Biochemist: The target is a PAS domain-containing protein from the Patescibacteria group: MAEDTHHEHLIKELTQLLEPVLTGSPQAVYLYLDDTHKACNQKFADLIGYTSPEEWVANENPIDDVDEEDQERTVKAYMNASTNLKASEEKINLVKKDGEKISVEVIFVPLSYRNEIFVLHFIERR

The starting nanobody, numbered sequentially, is: DVQLQESGGGSVQAGGSLTLSCTASGLPKGIQLLGWYRQAPGKERELIATITKRGITIYKDSVQGRFIITRDNTGDNTKSTVTLQMNRLKPEDTAVYYCNTRRFSSGRQTWGQGTRVTVSS

The two are predicted to dock like this:
């Protein structure tokens, strides 16, 4: 309970801090702390066929937005970024809400905030 | 509170196999990773294998192909059992093995008490 409250505060703080990136980026952007604490801009929601960022955030299985054959590589990229503070990029397929697959390039950018390391993702359709 | 109960350690000759088990209960909804770390005397604790709620596995290179991690979740993932099948064991695998839970982000982790694995030549 206390840890969930901490992450709830943290995602709100990060969303506010990163608001210029979320609203100003020409790219789709999302931030992921865990399955129930994440945020994105409207461009990302549009890209994968959600009506709003809130609708995407309500999905507690965001790994399903990644094509099954690319899921392991995506998880590894996240863990490497968060463990080693090393940005990277991967070319993967995403699966839209309606099932359509789209090819994207994802840049994994680690962030350090309040003794946790999270990953900010910039996505560009290929 | 998260509780971890480990079992399955022991002694085996090189080339042998052991299976470690860890039952995790009290898991917060955001915990994604259950796994195993090990620590040999005088060395730092190192990740051996970890597995997500959806079954995605990550292995240390030196154990890839020899160790198999599996996970069984119950309910809404508040209780899980993670199993590490260790095959073709080598003396350098000798260590205390710790069950671990964590989120993908770095941060608070929970550790088991450890189970000793000894591999003799």
């Amino acid at each position: 309970m206390a840890e969930d409250t901490h992450h709830e505060h943290l995602i709100k703080e990060l969303t506010q801090l990163l608001e210029p990136v979320l609203t100003g980026s020409p790219q789709a952007v999302y931030l992921y702390l865990d399955d129930t604490h994440k945020a994105c801009n409207q461009k990302f929601a549009d890209l994968i066929g959600y009506t709003s960022p809130e609708e995407w955030v309500a999905n507690e299985n965001p790994i399903d937005d990644v094509d099954e054959e690319d899921q392991e590589r995506t998880v590894k990229a996240y863990m490497n970024a968060s463990t080693n503070l090393k940005a990277s990029e991967e070319k993967i397929n995403l699966v839209k809400k309606d099932g359509e697959k789209i090819s994207v390039e994802v840049i994994f950018v680690p962030l350090s905030y309040r003794n946790e390391i999270f990953v900010l993702h910039f996505i560009e359709r290929r | 509170d998260v509780q971890l109960q480990e079992s399955g350690g022991g002694s085996v000759q090189a080339g042998g196999s052991l299976t470690l088990s860890c039952t995790a209960s009290g898991l917060p909804k955001g915990i994604q990773l259950l796994g195993w770390y090990r620590q040999a005397p005088g060395k730092e604790r190192e990740l051996i294998a970890t597995i997500t709620k959806r079954g995605i596995t990550i292995y240390k290179d030196s154990v890839q192909g020899r160790f198999i991690i599996t996970r069984d979740n119950t309910g809404d993932n508040t209780k899980s059992t993670v199993t590490l099948q260790m095959n073709r064991l080598k003396p350098e695998d000798t260590a205390v093995y710790y069950c671990n839970t964590r989120r993908f982000s770095s941060g608070r982790q929970t550790w088991g008490q450890g189970t000793r694995v000894t591999v003799s030549s």

Structural biologist: All structures and binding effects here are computed predictions, not measurements.

Biochemist: Take L33F/S105V. Binder L33 in CDR1 rests on target M79, and S105 in CDR3 on target F118. Would this mutant hold more firmly?

Structural biologist: No, less firmly, by prediction. F33 adds target V75, and V105 adds target L33 and Y78, but binder K29 loses its salt bridge to target E60, which may offset the extra packing. The starting design remains the incumbent.

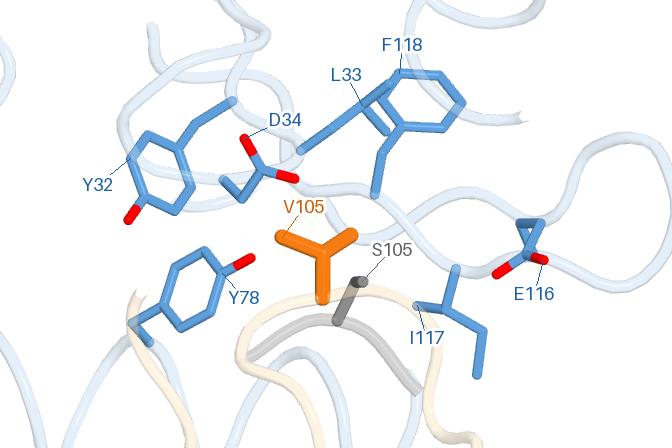
S105V near target L33, Y78 and F118, with the old side chain gray, the new one orange and target residues blue. Dashes in these pictures mark polar contacts in a single prediction; the text follows the consensus of the predictions, so the two can differ.

Biochemist: In CDR3, S106 grazes target S82 and N115 to I117, while R108 grazes E3. Is S106D/R108A favourable or unfavourable?

Structural biologist: Unfavourable in the model, so it is dropped. No reliable pose emerges. Adding an acid and removing a base near target glutamates could be the trouble.

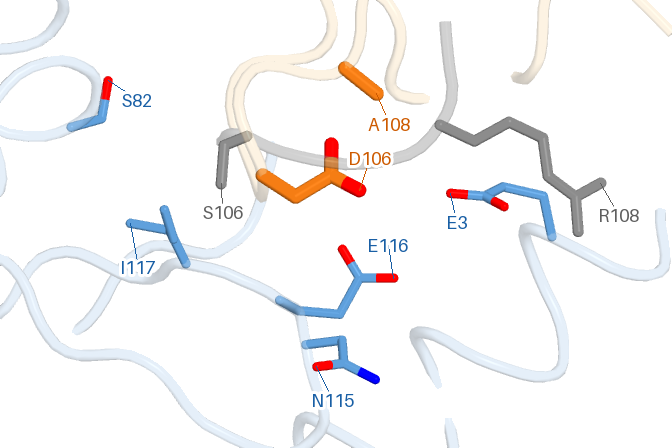
S106D/R108A with target E3, S82, E116 and I117.

Biochemist: Does G30D/S106G help or harm? G30 in CDR1 only brushes target D34, and S106 has those same faint contacts.

Structural biologist: Neither, as predicted, and the incumbent stays. D30 packs on target D34 but sits among like charges from E3, D4 and D34, so the effects may cancel. G106 makes no lasting contact.

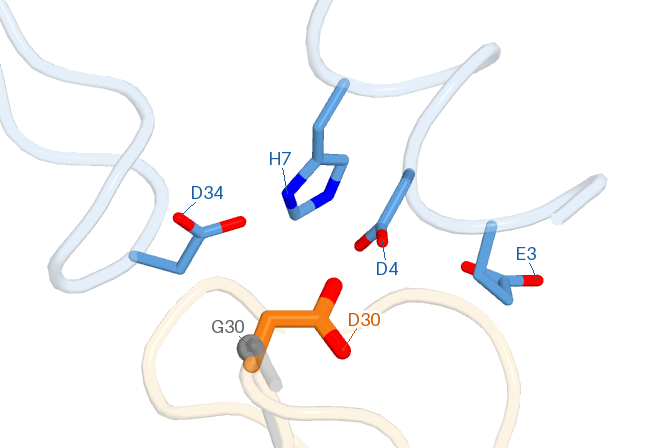
G30D beside target E3, D4 and D34.

Biochemist: In CDR2, I56 lies on target I63, Q71, E72 and V75, and I58 on K76 and M79. Would I56V/I58V lose grip?

Structural biologist: No, its predicted grip tightens, making it the incumbent. V56 gives up I63, and V58 trades M79 for V75. Binder T52 now reaches target V75, D61 forms a salt bridge with target K76, and R102 hydrogen-bonds to target T83. Shorter side chains perhaps let the binder settle closer to this helix.

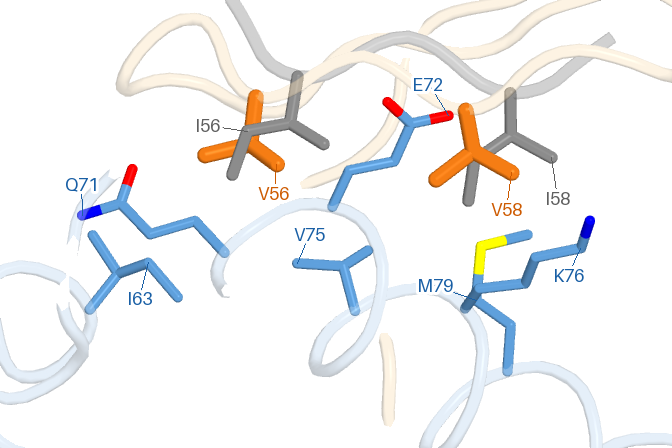
I56V/I58V against target Q71, E72, V75, K76 and M79.

Biochemist: T52 touches target V75, and F104 in CDR3 packs against target Y32, V75, Y78 and M79. Would T52I/F104Y hold more firmly?

Structural biologist: No, far less firmly in the model, and we discard it. I52 adds target I63, but Y104 keeps only Y32 and Y78. A hydroxyl may suit that hydrophobic patch poorly, though the bulkier I52 could also be responsible.

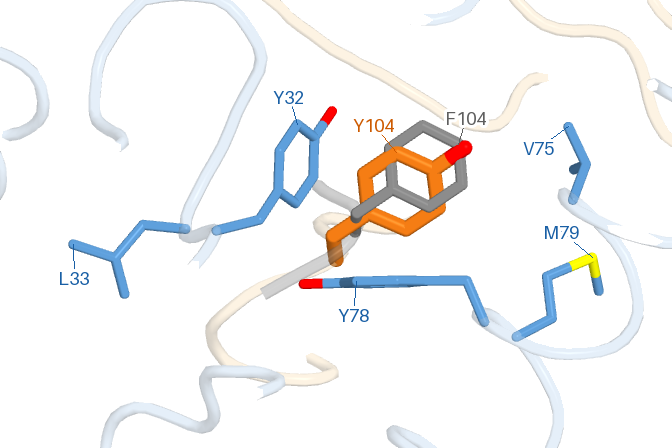
F104Y among target Y32, V75, Y78 and M79.

Biochemist: R103 now packs on target H7, and R108 has no steady partner. How would you rate R103Y/R108F?

Structural biologist: Favourable for predicted binding; this becomes the incumbent. Y103 contacts target E3, H7 and D34, and F108 contacts E3 and H6. The backbones of binder K29 and G30 hydrogen-bond to target D4, and R54 to target N61. Aromatic rings plausibly give the target's N-terminal region a broad surface to rest on.

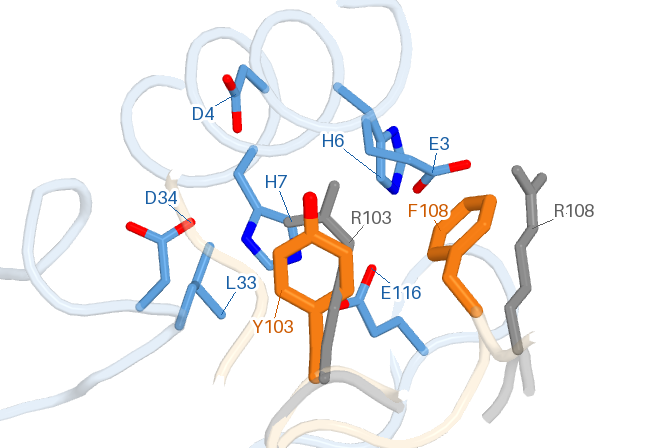
R103Y/R108F with target E3, H6, H7 and D34.

Biochemist: Tell me plainly about T57I/F104L. T57 skims target E72, while F104 covers its hydrophobic patch and has a backbone hydrogen bond to target S82.

Structural biologist: It makes little predicted difference, so neither mutation is kept. I57 still skims E72. L104 retains only Y32 and Y78, and binder S105 loses packing on target E116 and F118. The contacts don't explain why these losses cost so little.

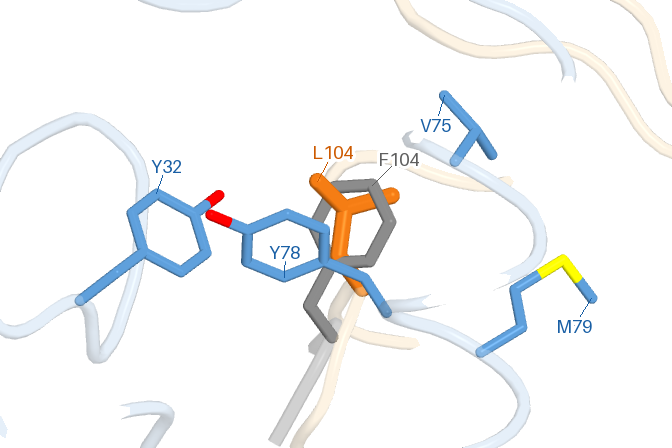
F104L with target Y32, V75, Y78 and M79.

Biochemist: P28 in CDR1 rests on target E3. S105 hydrogen-bonds to target E116 and packs on it and F118. Would P28N/S105G loosen the grip?

Structural biologist: Yes, the modelled grip loosens, and the incumbent stands. Both new residues make only glancing contacts, and the CDR1 backbone bonds to target D4 disappear. Glycine lacks serine's hydroxyl, which probably helps secure CDR3 to the target strand.

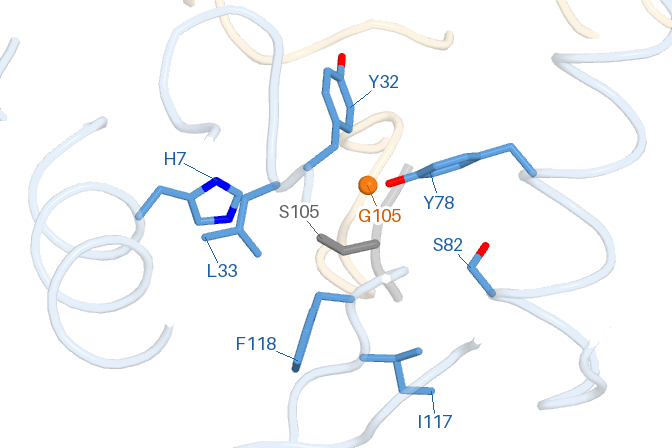
S105G near target L33, Y78, I117 and F118.

Biochemist: G26 has no stable target contact, and V58 sits on target V75 and K76. Would G26D/V58Y bind more firmly?

Structural biologist: No, it is predicted to bind much less firmly and is set aside. D26 finds no partner, and Y58 keeps only K76. The ring may be too large here, or CDR1 may need glycine's flexibility.

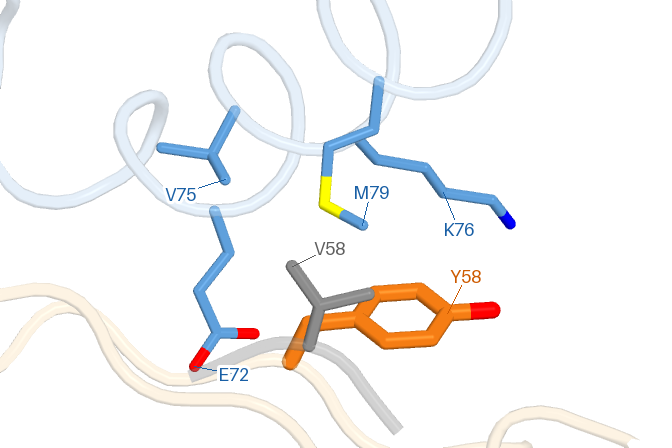
V58Y beside target V75, K76 and M79.

Biochemist: K29 has a backbone bond to target D4 and a salt bridge to E60; R102 hydrogen-bonds to target S82. Is K29E/R102G favourable?

Structural biologist: Strongly unfavourable in the prediction, so we keep the incumbent. Both positions lose their contacts and the pose shifts. Reversing a charge that faces acidic residues is a likely cause, though losing the arginine may contribute.

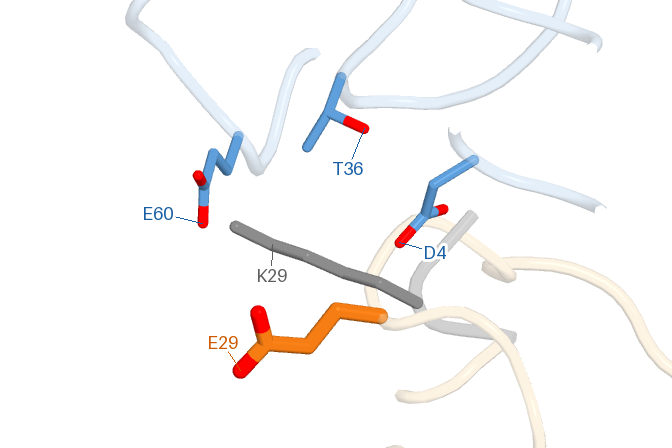
K29E with target D4, T36 and E60.

Biochemist: L27 has no steady partner, while S106 now shares a backbone-to-backbone hydrogen bond with target I117. Does L27F/S106D help or harm?

Structural biologist: It greatly harms predicted binding and is rejected. Neither new residue holds a contact, and K29 loses target D4 and E60. Both mutants carrying D106 fare poorly, consistent with repulsion near target E116, but neither isolates it.

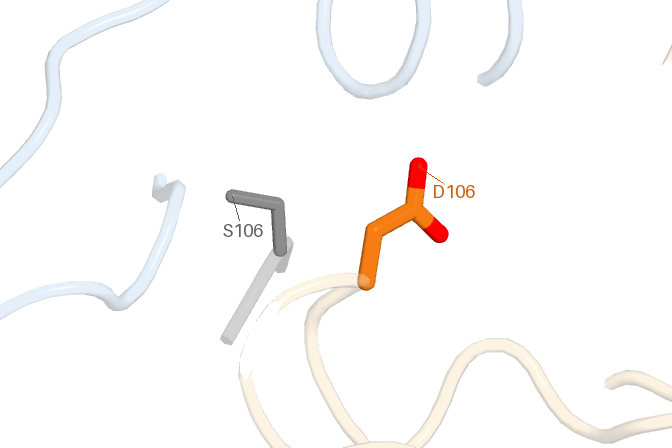
S106D, with the old binder laid onto the new pose and no target residue close enough to draw.

Biochemist: G26 makes no lasting contact, and binder L33 lies on target M79. Would G26H/L33W lose grip?

Structural biologist: Yes, its computed grip loosens greatly, leaving the incumbent in place. H26 finds no partner. W33 adds target Y78, but the binder's hydrogen bonds to target D4 and N61 vanish. Extra bulk at either position may displace CDR1.

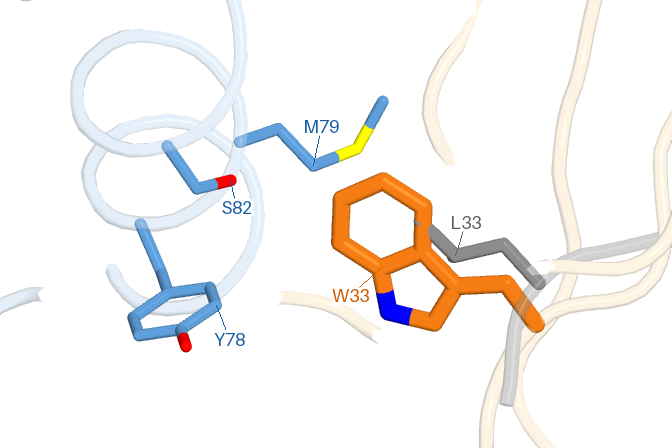
W33 from L33W beside target Y78, M79 and S82.

Biochemist: With P28 against target E3 and T57 brushing target E72, would P28M/T57N hold more firmly?

Structural biologist: No, far less firmly by prediction, so it goes no further. The new residues keep those same contacts, yet the CDR1 bonds to target D4 and the S105 bond to target E116 are lost. The local contacts offer no clear reason.

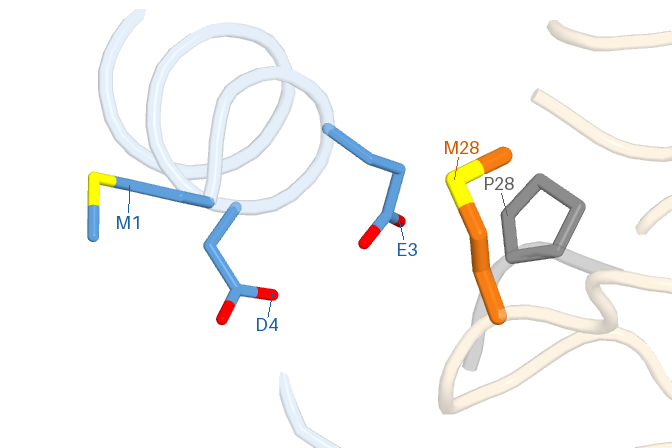
P28M near target M1, E3 and D4.

Biochemist: V56 packs on target Q71, E72 and V75, and S105 engages target E116 and F118. What is your verdict on V56S/S105L?

Structural biologist: Very unfavourable as modelled, and it is dropped. There is no trustworthy pose to read. Serine offers less hydrophobic surface at 56 and leucine removes the hydroxyl at 105, so two anchors may weaken together.

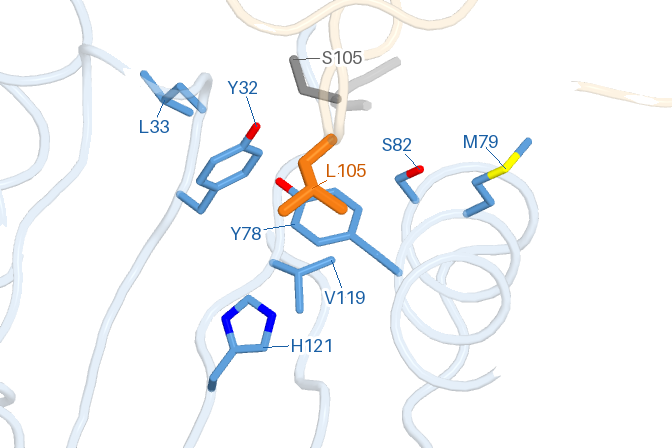
S105L laid onto the earlier pose, with target Y32, L33, Y78 and S82.

Biochemist: P28 still touches target E3, and F104 target Y32, V75, Y78, M79 and S82. Does P28N/F104L help or harm?

Structural biologist: It helps predicted binding and becomes the incumbent. N28 packs on target D4, and L104 keeps everything except V75. CDR1 loses its backbone bonds to D4, but K29 gains target M1, E3 and a backbone bond with A2. Removing proline may let the loop adjust. Neither mutation brought a gain in its earlier pairing, so context seems to matter.

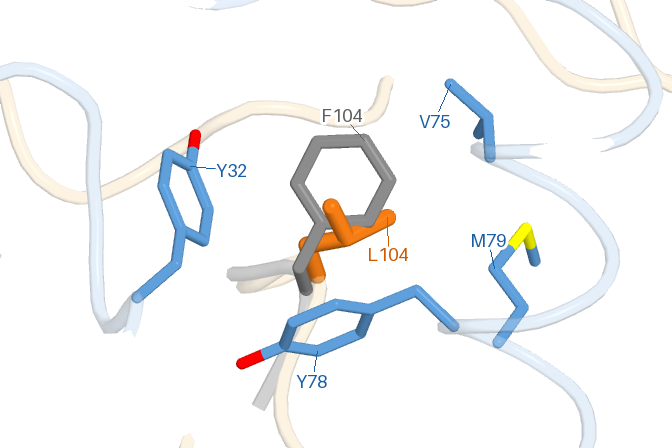
F104L against target Y32, Y78 and M79.

Biochemist: L27 grazes target M1. S106 packs on target I117 and bonds to its backbone through both backbone and side chain. Would L27P/S106A lose grip?

Structural biologist: Yes, the predicted grip loosens sharply, and neither mutation stays. A106 only brushes target S82 and I117, P27 has no steady contact, and K29 loses target M1 and A2. The missing hydroxyl or a proline-constrained CDR1 could explain it.

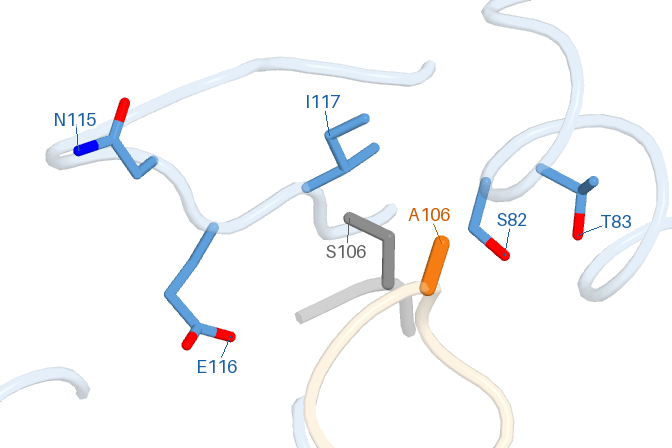
S106A near target S82, E116 and I117.

Biochemist: V58 contacts target V75, K76 and M79. Y103 hydrogen-bonds to target D4 and packs on D4, H6, H7 and E116. Would V58I/Y103G hold more firmly?

Structural biologist: No, much less firmly in the model, so the incumbent remains. I58 loses M79, G103 loses all those partners, and K29 releases the target's first three residues. Removing the ring is probably the larger cost, though the two aren't separated.

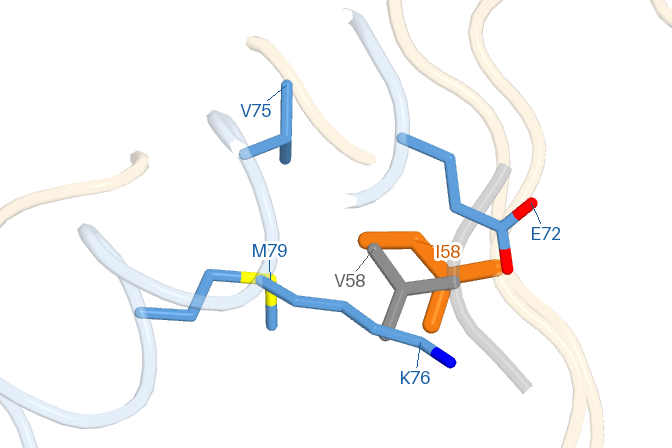
V58I beside target V75, K76 and M79.

Biochemist: Which design comes out best, and what does this target want?

Structural biologist: P28N/I56V/I58V/R103Y/F104L/R108F, predicted to bind far better than the start: DVQLQESGGGSVQAGGSLTLSCTASGLNKGIQLLGWYRQAPGKERELIATITKRGVTVYKDSVQGRFIITRDNTGDNTKSTVTLQMNRLKPEDTAVYYCNTRYLSSGFQTWGQGTRVTVSS

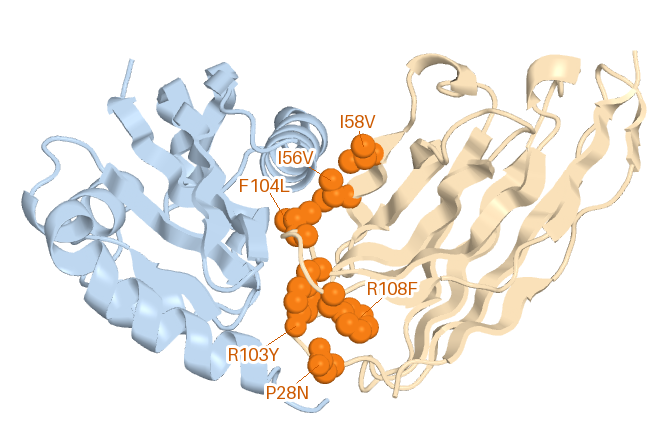
The final complex, with the target pale blue, the binder pale orange and the changed side chains as orange spheres.

The predictions favour compact hydrophobic residues along the target helix carrying V75 and M79: valines at binder 56 and 58, leucine at 33, and leucine or phenylalanine at 104, which also meets target Y32 and Y78. They favour tyrosine at 103 against target D4, H6 and H7, and serines at 105 and 106 for hydrogen bonds to target E116 and I117. Complementary charges complete the interface, with binder K29 facing target E3 and E60, R54 facing D64, and D61 facing K76.

They argue against acids at 29 or 106, large rings at 33 or 58, tyrosine at 104, and replacing G26 or L27. Every mutant carries two mutations, so these individual preferences remain inferences.